How does a binder grip a surface where greasy side chains sit among charges of both signs? It has to cover the nonpolar parts without cutting a charge off from water or a partner, and satisfy any backbone groups it buries. This is the problem facing a nanobody (VHH) on the strands and loops of a bacterial peptidase C39 domain-containing protein. All structures and binding effects described here come from computation, not experiment.

Target sequence: MREIKYIKQPTKYLCGQACVAMIANVPVDDVIQVMHNDKGTGKKDIAKALEHYGITQAKTMTKADNSTPLPSVCILKVLLPKYSHWILYYYGKYYDPEFGLMDELYGRARIQSYLELFIDE

Starting nanobody: EVQLVESGGGLVQAGGSLRLSCAASGFTFSSYRMGWYRQAPGKQRVVVASIKDDGETMYPDSVKGRFTISRDNAKNTVYLQMNSLKPEDTAVYYCAKDPDTSSDLLHWGQGTQVTVSS

Structure prediction before any mutation:
Amino acid sequence: MREIKYIKQPTKYLCGQACVAMIANVPVDDVIQVMHNDKGTGKKDIAKALEHYGITQAKTMTKADNSTPLPSVCILKVLLPKYSHWILYYYGKYYDPEFGLMDELYGRARIQSYLELFIDE
Amino acid sequence: EVQLVESGGGLVQAGGSLRLSCAASGFTFSSYRMGWYRQAPGKQRVVVASIKDDGETMYPDSVKGRFTISRDNAKNTVYLQMNSLKPEDTAVYYCAKDPDTSSDLLHWGQGTQVTVSS
């Protein structure tokens, strides 16, 4: 498995783009162009970008909570007090585009679902 | 040009406390999220505290209740109060300025060493 290079979201709207940029190993600006979206993202935007970069993904989001065992590689949909948020999960580490790389999630984050990714290194 | 200078690190016994400071210049400090990160040898740099321009804070569970981030916009300074220190808190601690556009970069200071002996 390769090391993920952490990419901070450049602005508060770009967490989905940053998650794709990290797993695809491309600049955030490339992902913005592929999505045609420099604002908040939904699952469809993320799926479009992952497909463009040849990253295999599950067909649908899997419902989850903070106690659910996670697959080795997924993009988490997380609810924060005031907004929803995207976090890359990679072999036990949380690559949060807003708050940084962490070994444990933070208590205000509530996992809602995940999109499993299938990475062949 | 953005400059961030960390200070206040040192050697402390387990259970002890340290206060880190970060002097910032070269940008409108009050407008940006600031953060503290740490890097232990052979590990990736991880966030331990974040503070928004409006004062809202965020901590991973591993430090919540022990670490407190604060800012003084009049002095262009961000602080990290670290209490109940453990040997696993041993790392180089870095101050960070978050970007505000897709062309801006996450900026780091030089770091300050914190060593917690058992």

Numbering runs sequentially along each chain and follows no antibody scheme. At the start, the binder's framework lies against a target strand, with binder V47 pairing its backbone with that of target L101. The binder's CDR1 and CDR2 loops meet target F99, while CDR3 reaches target K8 and P10. Each design is compared with the baseline, the best design so far.

What happens when the binder takes R33→M in CDR1 and D104→T in CDR3?

Result: The pair is predicted to improve binding. Binder R33 forms a salt bridge with target E98 but sits near the like charge of target K8. Methionine sheds both interactions and still rests against target F99, while binder K52 now engages target E98 and F99. Threonine meets target I7 and P10, where aspartate has no stable partner. Less repulsion and added packing may both help, though their shares cannot be separated. Both replacements enter the baseline.

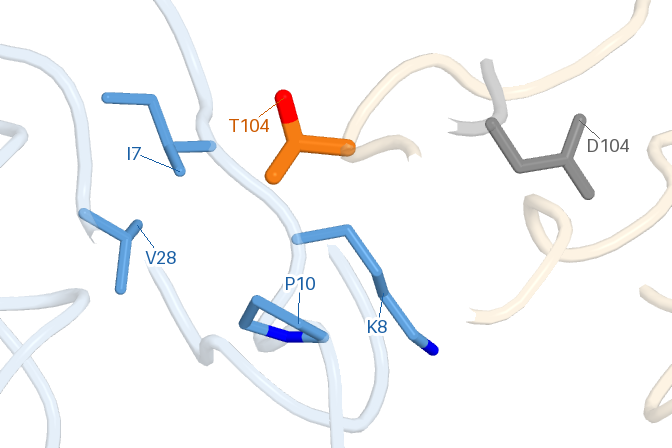
D104→T near target I7, K8, P10 and V28, with the old binder laid onto the new pose, the old side chain gray, the new one orange and target residues blue. In every panel, a dashed line is a polar contact in that particular model; the text follows the consensus of the predictions, so the two can differ.

What does S102→G do in the binder's CDR3?

Result: This design is predicted to bind more tightly. In the baseline, the serine has no lasting contact, whereas glycine makes a backbone-to-backbone hydrogen bond with target P10. Glycine allows backbone angles that other residues resist, which plausibly lets the loop turn toward this partner. The replacement is carried forward.

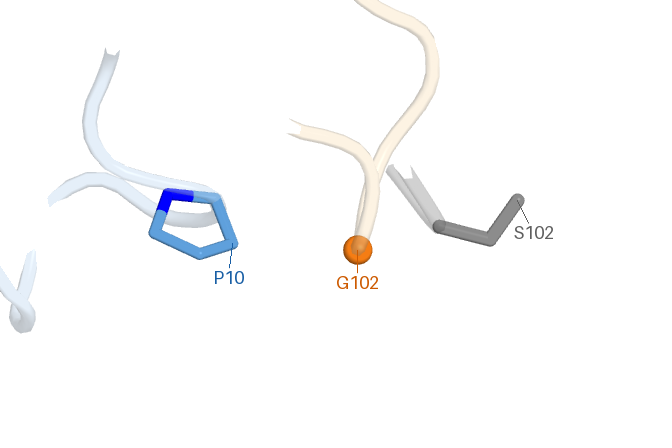
S102→G beside target P10.

How does the binder fare with M33→K in CDR1 and D100→W in CDR3?

Result: The combination is predicted to be severely damaging and is dropped. In the baseline, binder M33 leans on target F99 and binder D100 grazes target P10. The variant has no reliable modelled placement, so its contacts are unknown. Lysine might restore repulsion with target K8, but the bulky tryptophan could also be responsible.

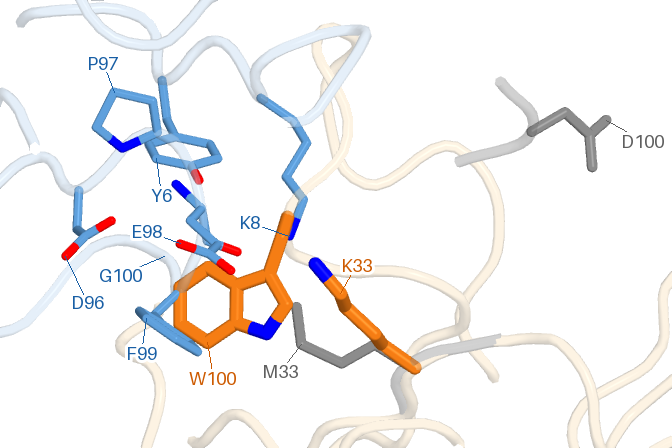
M33→K and D100→W laid onto the earlier pose, near target Y6, K8, E98 and F99.

What about K52→L in the binder's CDR2, together with S103→V in CDR3?

Result: This design is predicted to bind far more weakly, so the baseline stands. Binder K52 pairs with target E98 and lies against target F99, while binder S103 only brushes target Q9 and P10. No trustworthy complex emerges for the variant. Leucine cannot form the salt bridge, a likely cost, although the valine's effect is not isolated.

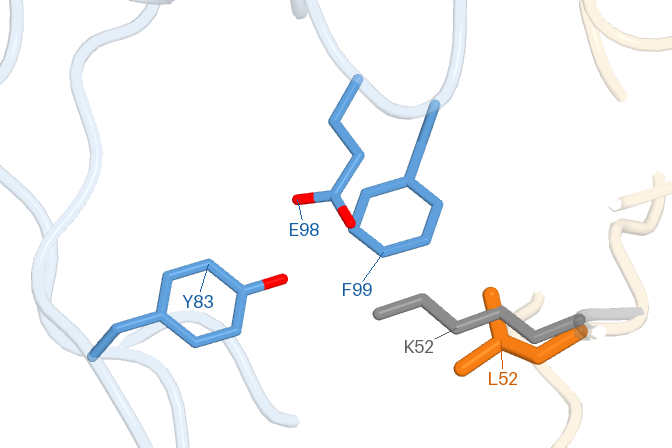
K52→L laid onto the earlier pose, near target Y83, E98 and F99.

What follows from D98→G in the binder's CDR3?

Result: The replacement is predicted to be strongly deleterious and is discarded. The aspartate forms a salt bridge with target K8, and glycine offers no steady contact in return. Binder T104 also leaves target K8, and binder D61 loses its backbone hydrogen bond with target L105. The charge pair appears to anchor CDR3, though extra flexibility may add to the damage.

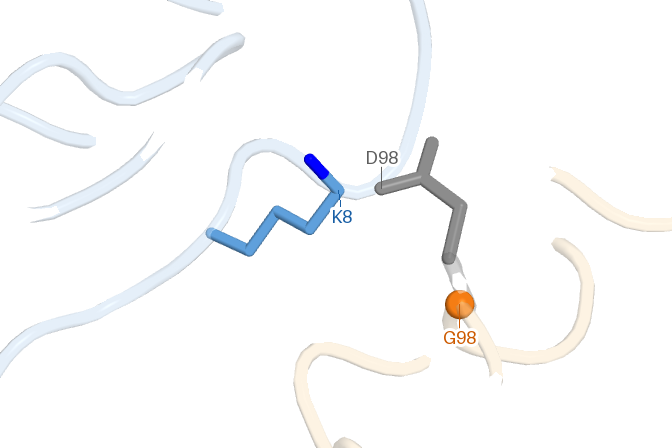
D98→G beside target K8.

How does Y59→W in the binder's CDR2 compare with the baseline?

Result: It is predicted to impair binding and is not kept. Tyrosine skims target Y106 and G107, and tryptophan skims only Y106. Such faint contacts do not explain the loss.

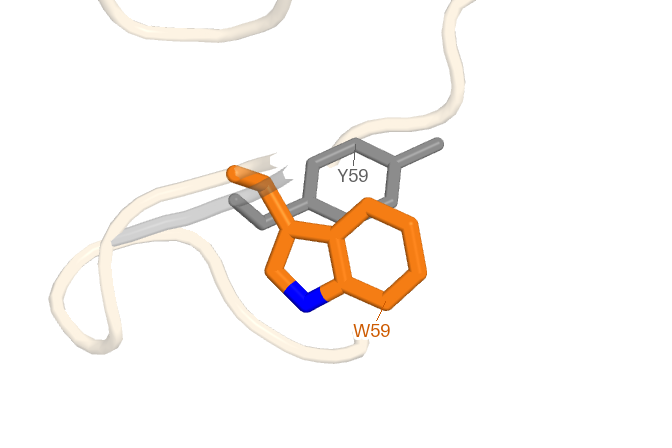
Y59→W, with no target residue close enough to draw.

What if the binder receives S50→R in CDR2 and P99→R in CDR3?

Result: The pair is predicted to impair binding greatly, leaving the baseline unchanged. Binder S50 lies at the edge of target F99, and binder P99 rests on target K8. The variant cannot be placed with confidence. Long arginines may crowd the interface, and one would bring positive charge toward target K8, but neither can be blamed alone.

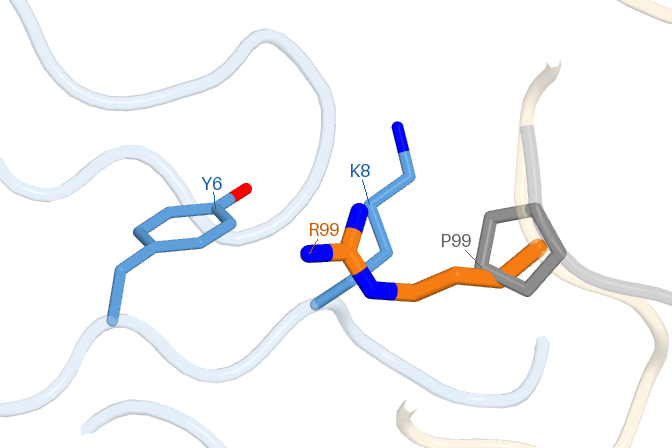
P99→R laid onto the earlier pose, near target Y6 and K8.

What is the effect of D100→S in the binder's CDR3?

Result: This design is predicted to bind more weakly and is set aside. The aspartate makes only glancing contact with target P10, and serine has no stable partner. Elsewhere, binder L106 comes away from target K8. The aspartate may therefore act indirectly, by shaping the loop or keeping negative charge in the lysine's neighbourhood.

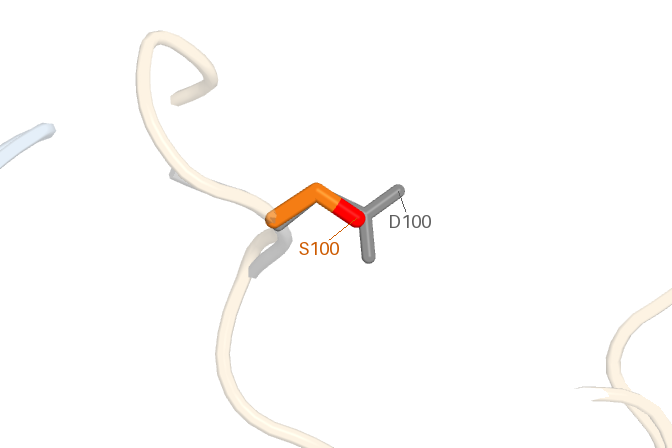
D100→S, with no target residue close enough to draw.

How does the binder respond to T104→E in CDR3?

Result: The replacement is predicted to be highly damaging. Threonine nestles against target I7, K8 and P10. Glutamate keeps I7 but shifts to target P27 and V28, hydrogen bonding to the latter's backbone. Further contacts appear elsewhere, yet the backbone bonds from binder G102 to target P10 and from binder D61 to target L105 disappear. The new contacts seem to come at the expense of better ones, and threonine stays.

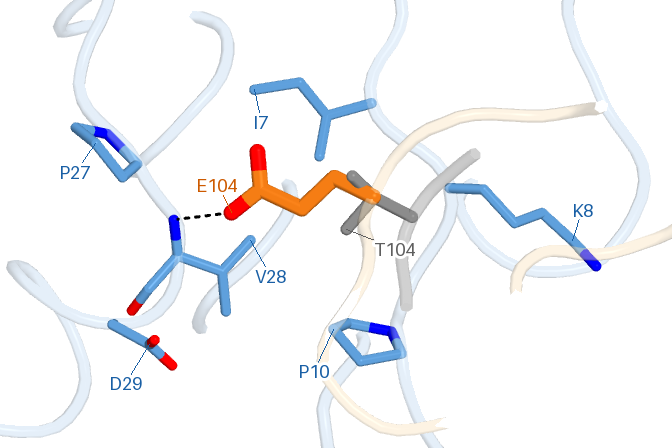
T104→E among target I7, K8, P10, P27, V28 and D29.

What comes of pairing K52→Y in the binder's CDR2 with G102→S in CDR3?

Result: The design is predicted to bind much more weakly and is dropped. It has no dependable modelled complex. Tyrosine cannot reproduce the lysine's salt bridge with target E98, and serine reverses the change that brings the backbone bond with target P10. Since earlier designs dock with serine here, the tyrosine probably contributes to the loss.

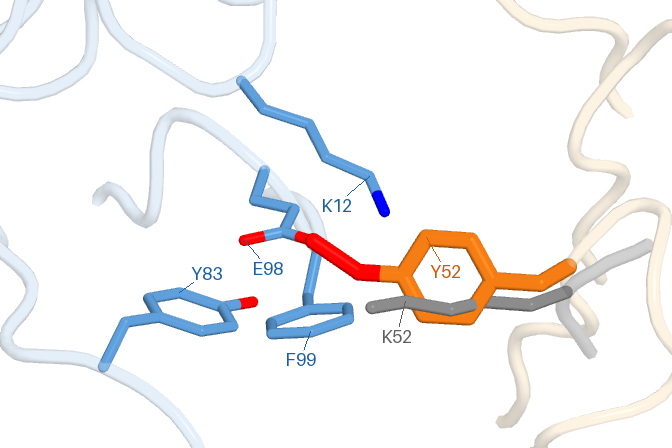
K52→Y near target K12, Y83, E98 and F99.

What does T104→Y do in the binder's CDR3?

Result: It is predicted to be deleterious, and the baseline holds. Tyrosine retains target I7 and P10, reaches target V28 and hydrogen bonds with target D29, but gives up target K8. As with glutamate, the backbone bonds to target P10 and L105 are lost. This shared pattern suggests that longer side chains here shift the binder out of register.

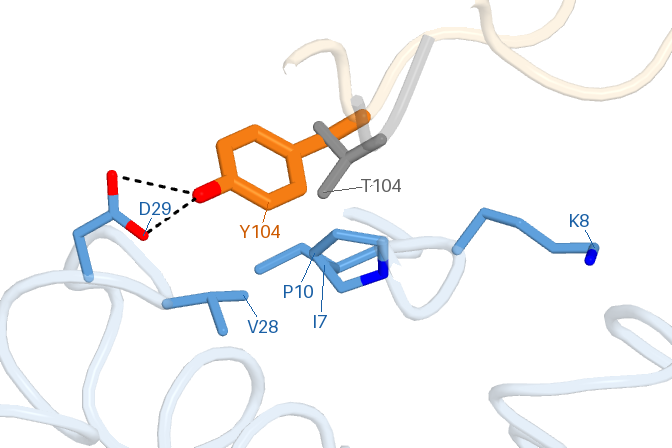
T104→Y among target I7, K8, P10, V28 and D29.

How do M58→I in CDR2 and G102→M in CDR3 affect the binder?

Result: Together they are predicted to be very damaging, and neither is kept. Isoleucine touches target F99 and Y106, just as binder M58 does. The new methionine in CDR3 meets target L101 in place of glycine's backbone bond with target P10. Binder D98 loses its salt bridge with target K8, and binder Q44 its hydrogen bond with target Y95. A rearranged CDR3 is a plausible cause, although isoleucine's branching could also matter.

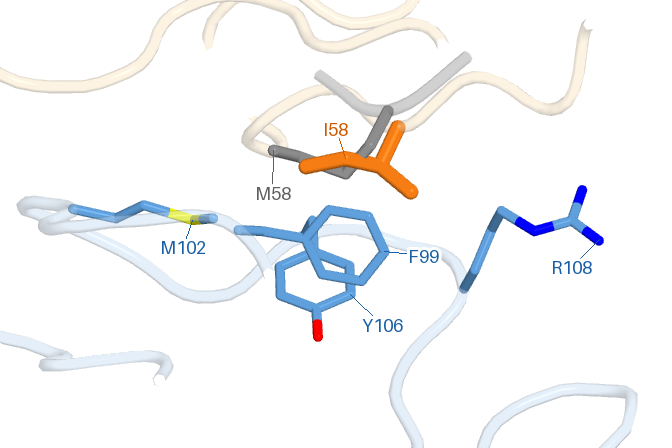
M58→I near target F99, M102, Y106 and R108.

What happens with M33→W in the binder's CDR1?

Result: The replacement is predicted to impair binding severely, so methionine remains. Methionine fits against target F99, whereas the tryptophan variant finds no convincing placement. The starting design accommodates a long, flexible arginine here, so the likely difficulty is the width and rigidity of the indole ring.

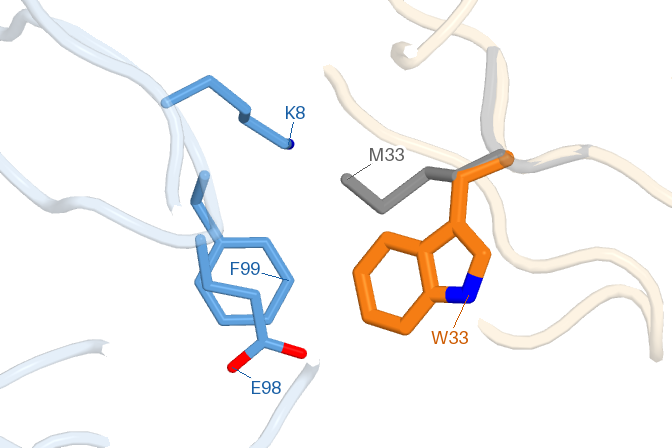
M33→W laid onto the earlier pose, near target K8, E98 and F99.

Where does S103→G in CDR3 leave the binder?

Result: It is predicted to bind more weakly, and serine is retained. Both residues lightly touch target Q9 and P10, with glycine also brushing target K8. Binder D98 gains packing against that lysine and binder T104 gains a backbone bond to it, but binder T104 and L106 both stop packing against it. Added flexibility may loosen the loop's fit, so glycine's benefit at one position need not extend to the next.

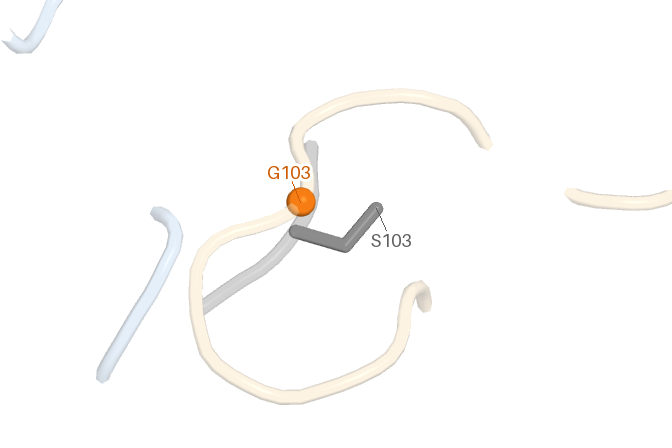
S103→G, with no target residue close enough to draw.

What does E56→F change in the binder's CDR2?

Result: The replacement is predicted to be beneficial. Glutamate forms a salt bridge with target R108, while phenylalanine lies against both R108 and target F99. Binder P60 also gains contact with target M102, although binder T104 leaves target I7. An aromatic ring can pack against another ring and against arginine's flat guanidinium group, which may be worth more here than a charge pair competing with water. This design becomes the baseline.

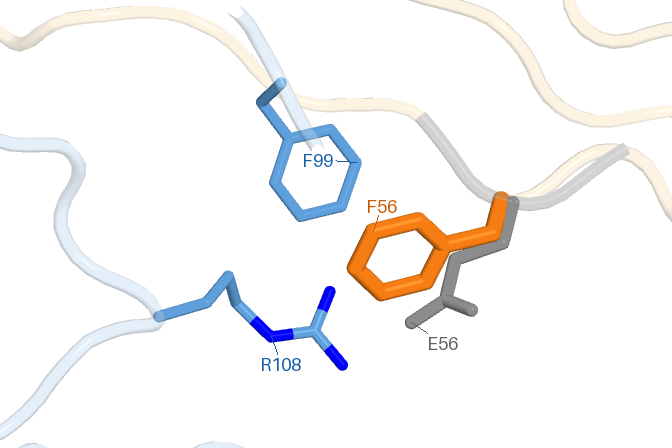
E56→F beside target F99 and R108.

How does the binder fare with F56→P in CDR2 and G102→P in CDR3?

Result: The pair is predicted to be strongly deleterious and is discarded. The variant's position on the target is too uncertain to give contacts. Proline cannot match phenylalanine's reach to target F99 and R108, and it lacks the backbone freedom and amide hydrogen that glycine may need to bond with target P10. Either replacement could distort its loop.

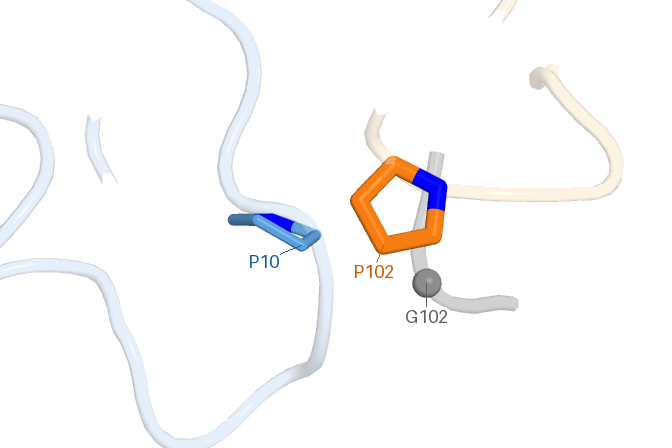
G102→P laid onto the earlier pose, beside target P10.

The best design overall carries R33→M, E56→F, S102→G and D104→T. It is predicted to bind far more tightly than the starting nanobody, and its interface is modelled with confidence.

Final nanobody: EVQLVESGGGLVQAGGSLRLSCAASGFTFSSYMMGWYRQAPGKQRVVVASIKDDGFTMYPDSVKGRFTISRDNAKNTVYLQMNSLKPEDTAVYYCAKDPDTGSTLLHWGQGTQVTVSS

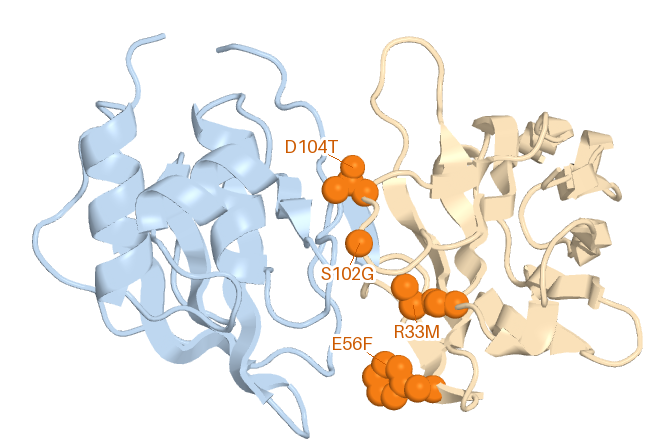
The whole final complex, with the target pale blue, the binder pale orange and the side chains that differ from the start as orange spheres.

What, then, does this target want? Around target F99, the predictions favor a largely nonpolar collar, with flexible methionines at binder positions 33 and 58, an aromatic ring at 56 and a small serine at 50. They also favor opposite charges at specific places, with binder K52 facing target E98 and binder D98 facing target K8. The evidence for D98 is firmer, because it is tested alone.

In CDR3, the predictions favor a compact loop around target K8 and P10. Binder G102 supplies a backbone hydrogen bond, P99, T104 and L106 supply packing, and D100 and S103 seem to give indirect support. Binder framework residues Q44, V46, V47 and P60 cover the strand around target L101 and M102, while binder D61 bonds to the following loop, though no replacement tests these positions.

The predictions disfavor a broad, rigid ring at binder position 33, long side chains at 104 and glycine at 98 or 103. With less certainty, because the replacements come in pairs, they also argue against positive charge near target K8, removing binder K52, and bulky or rigid residues in place of binder G102.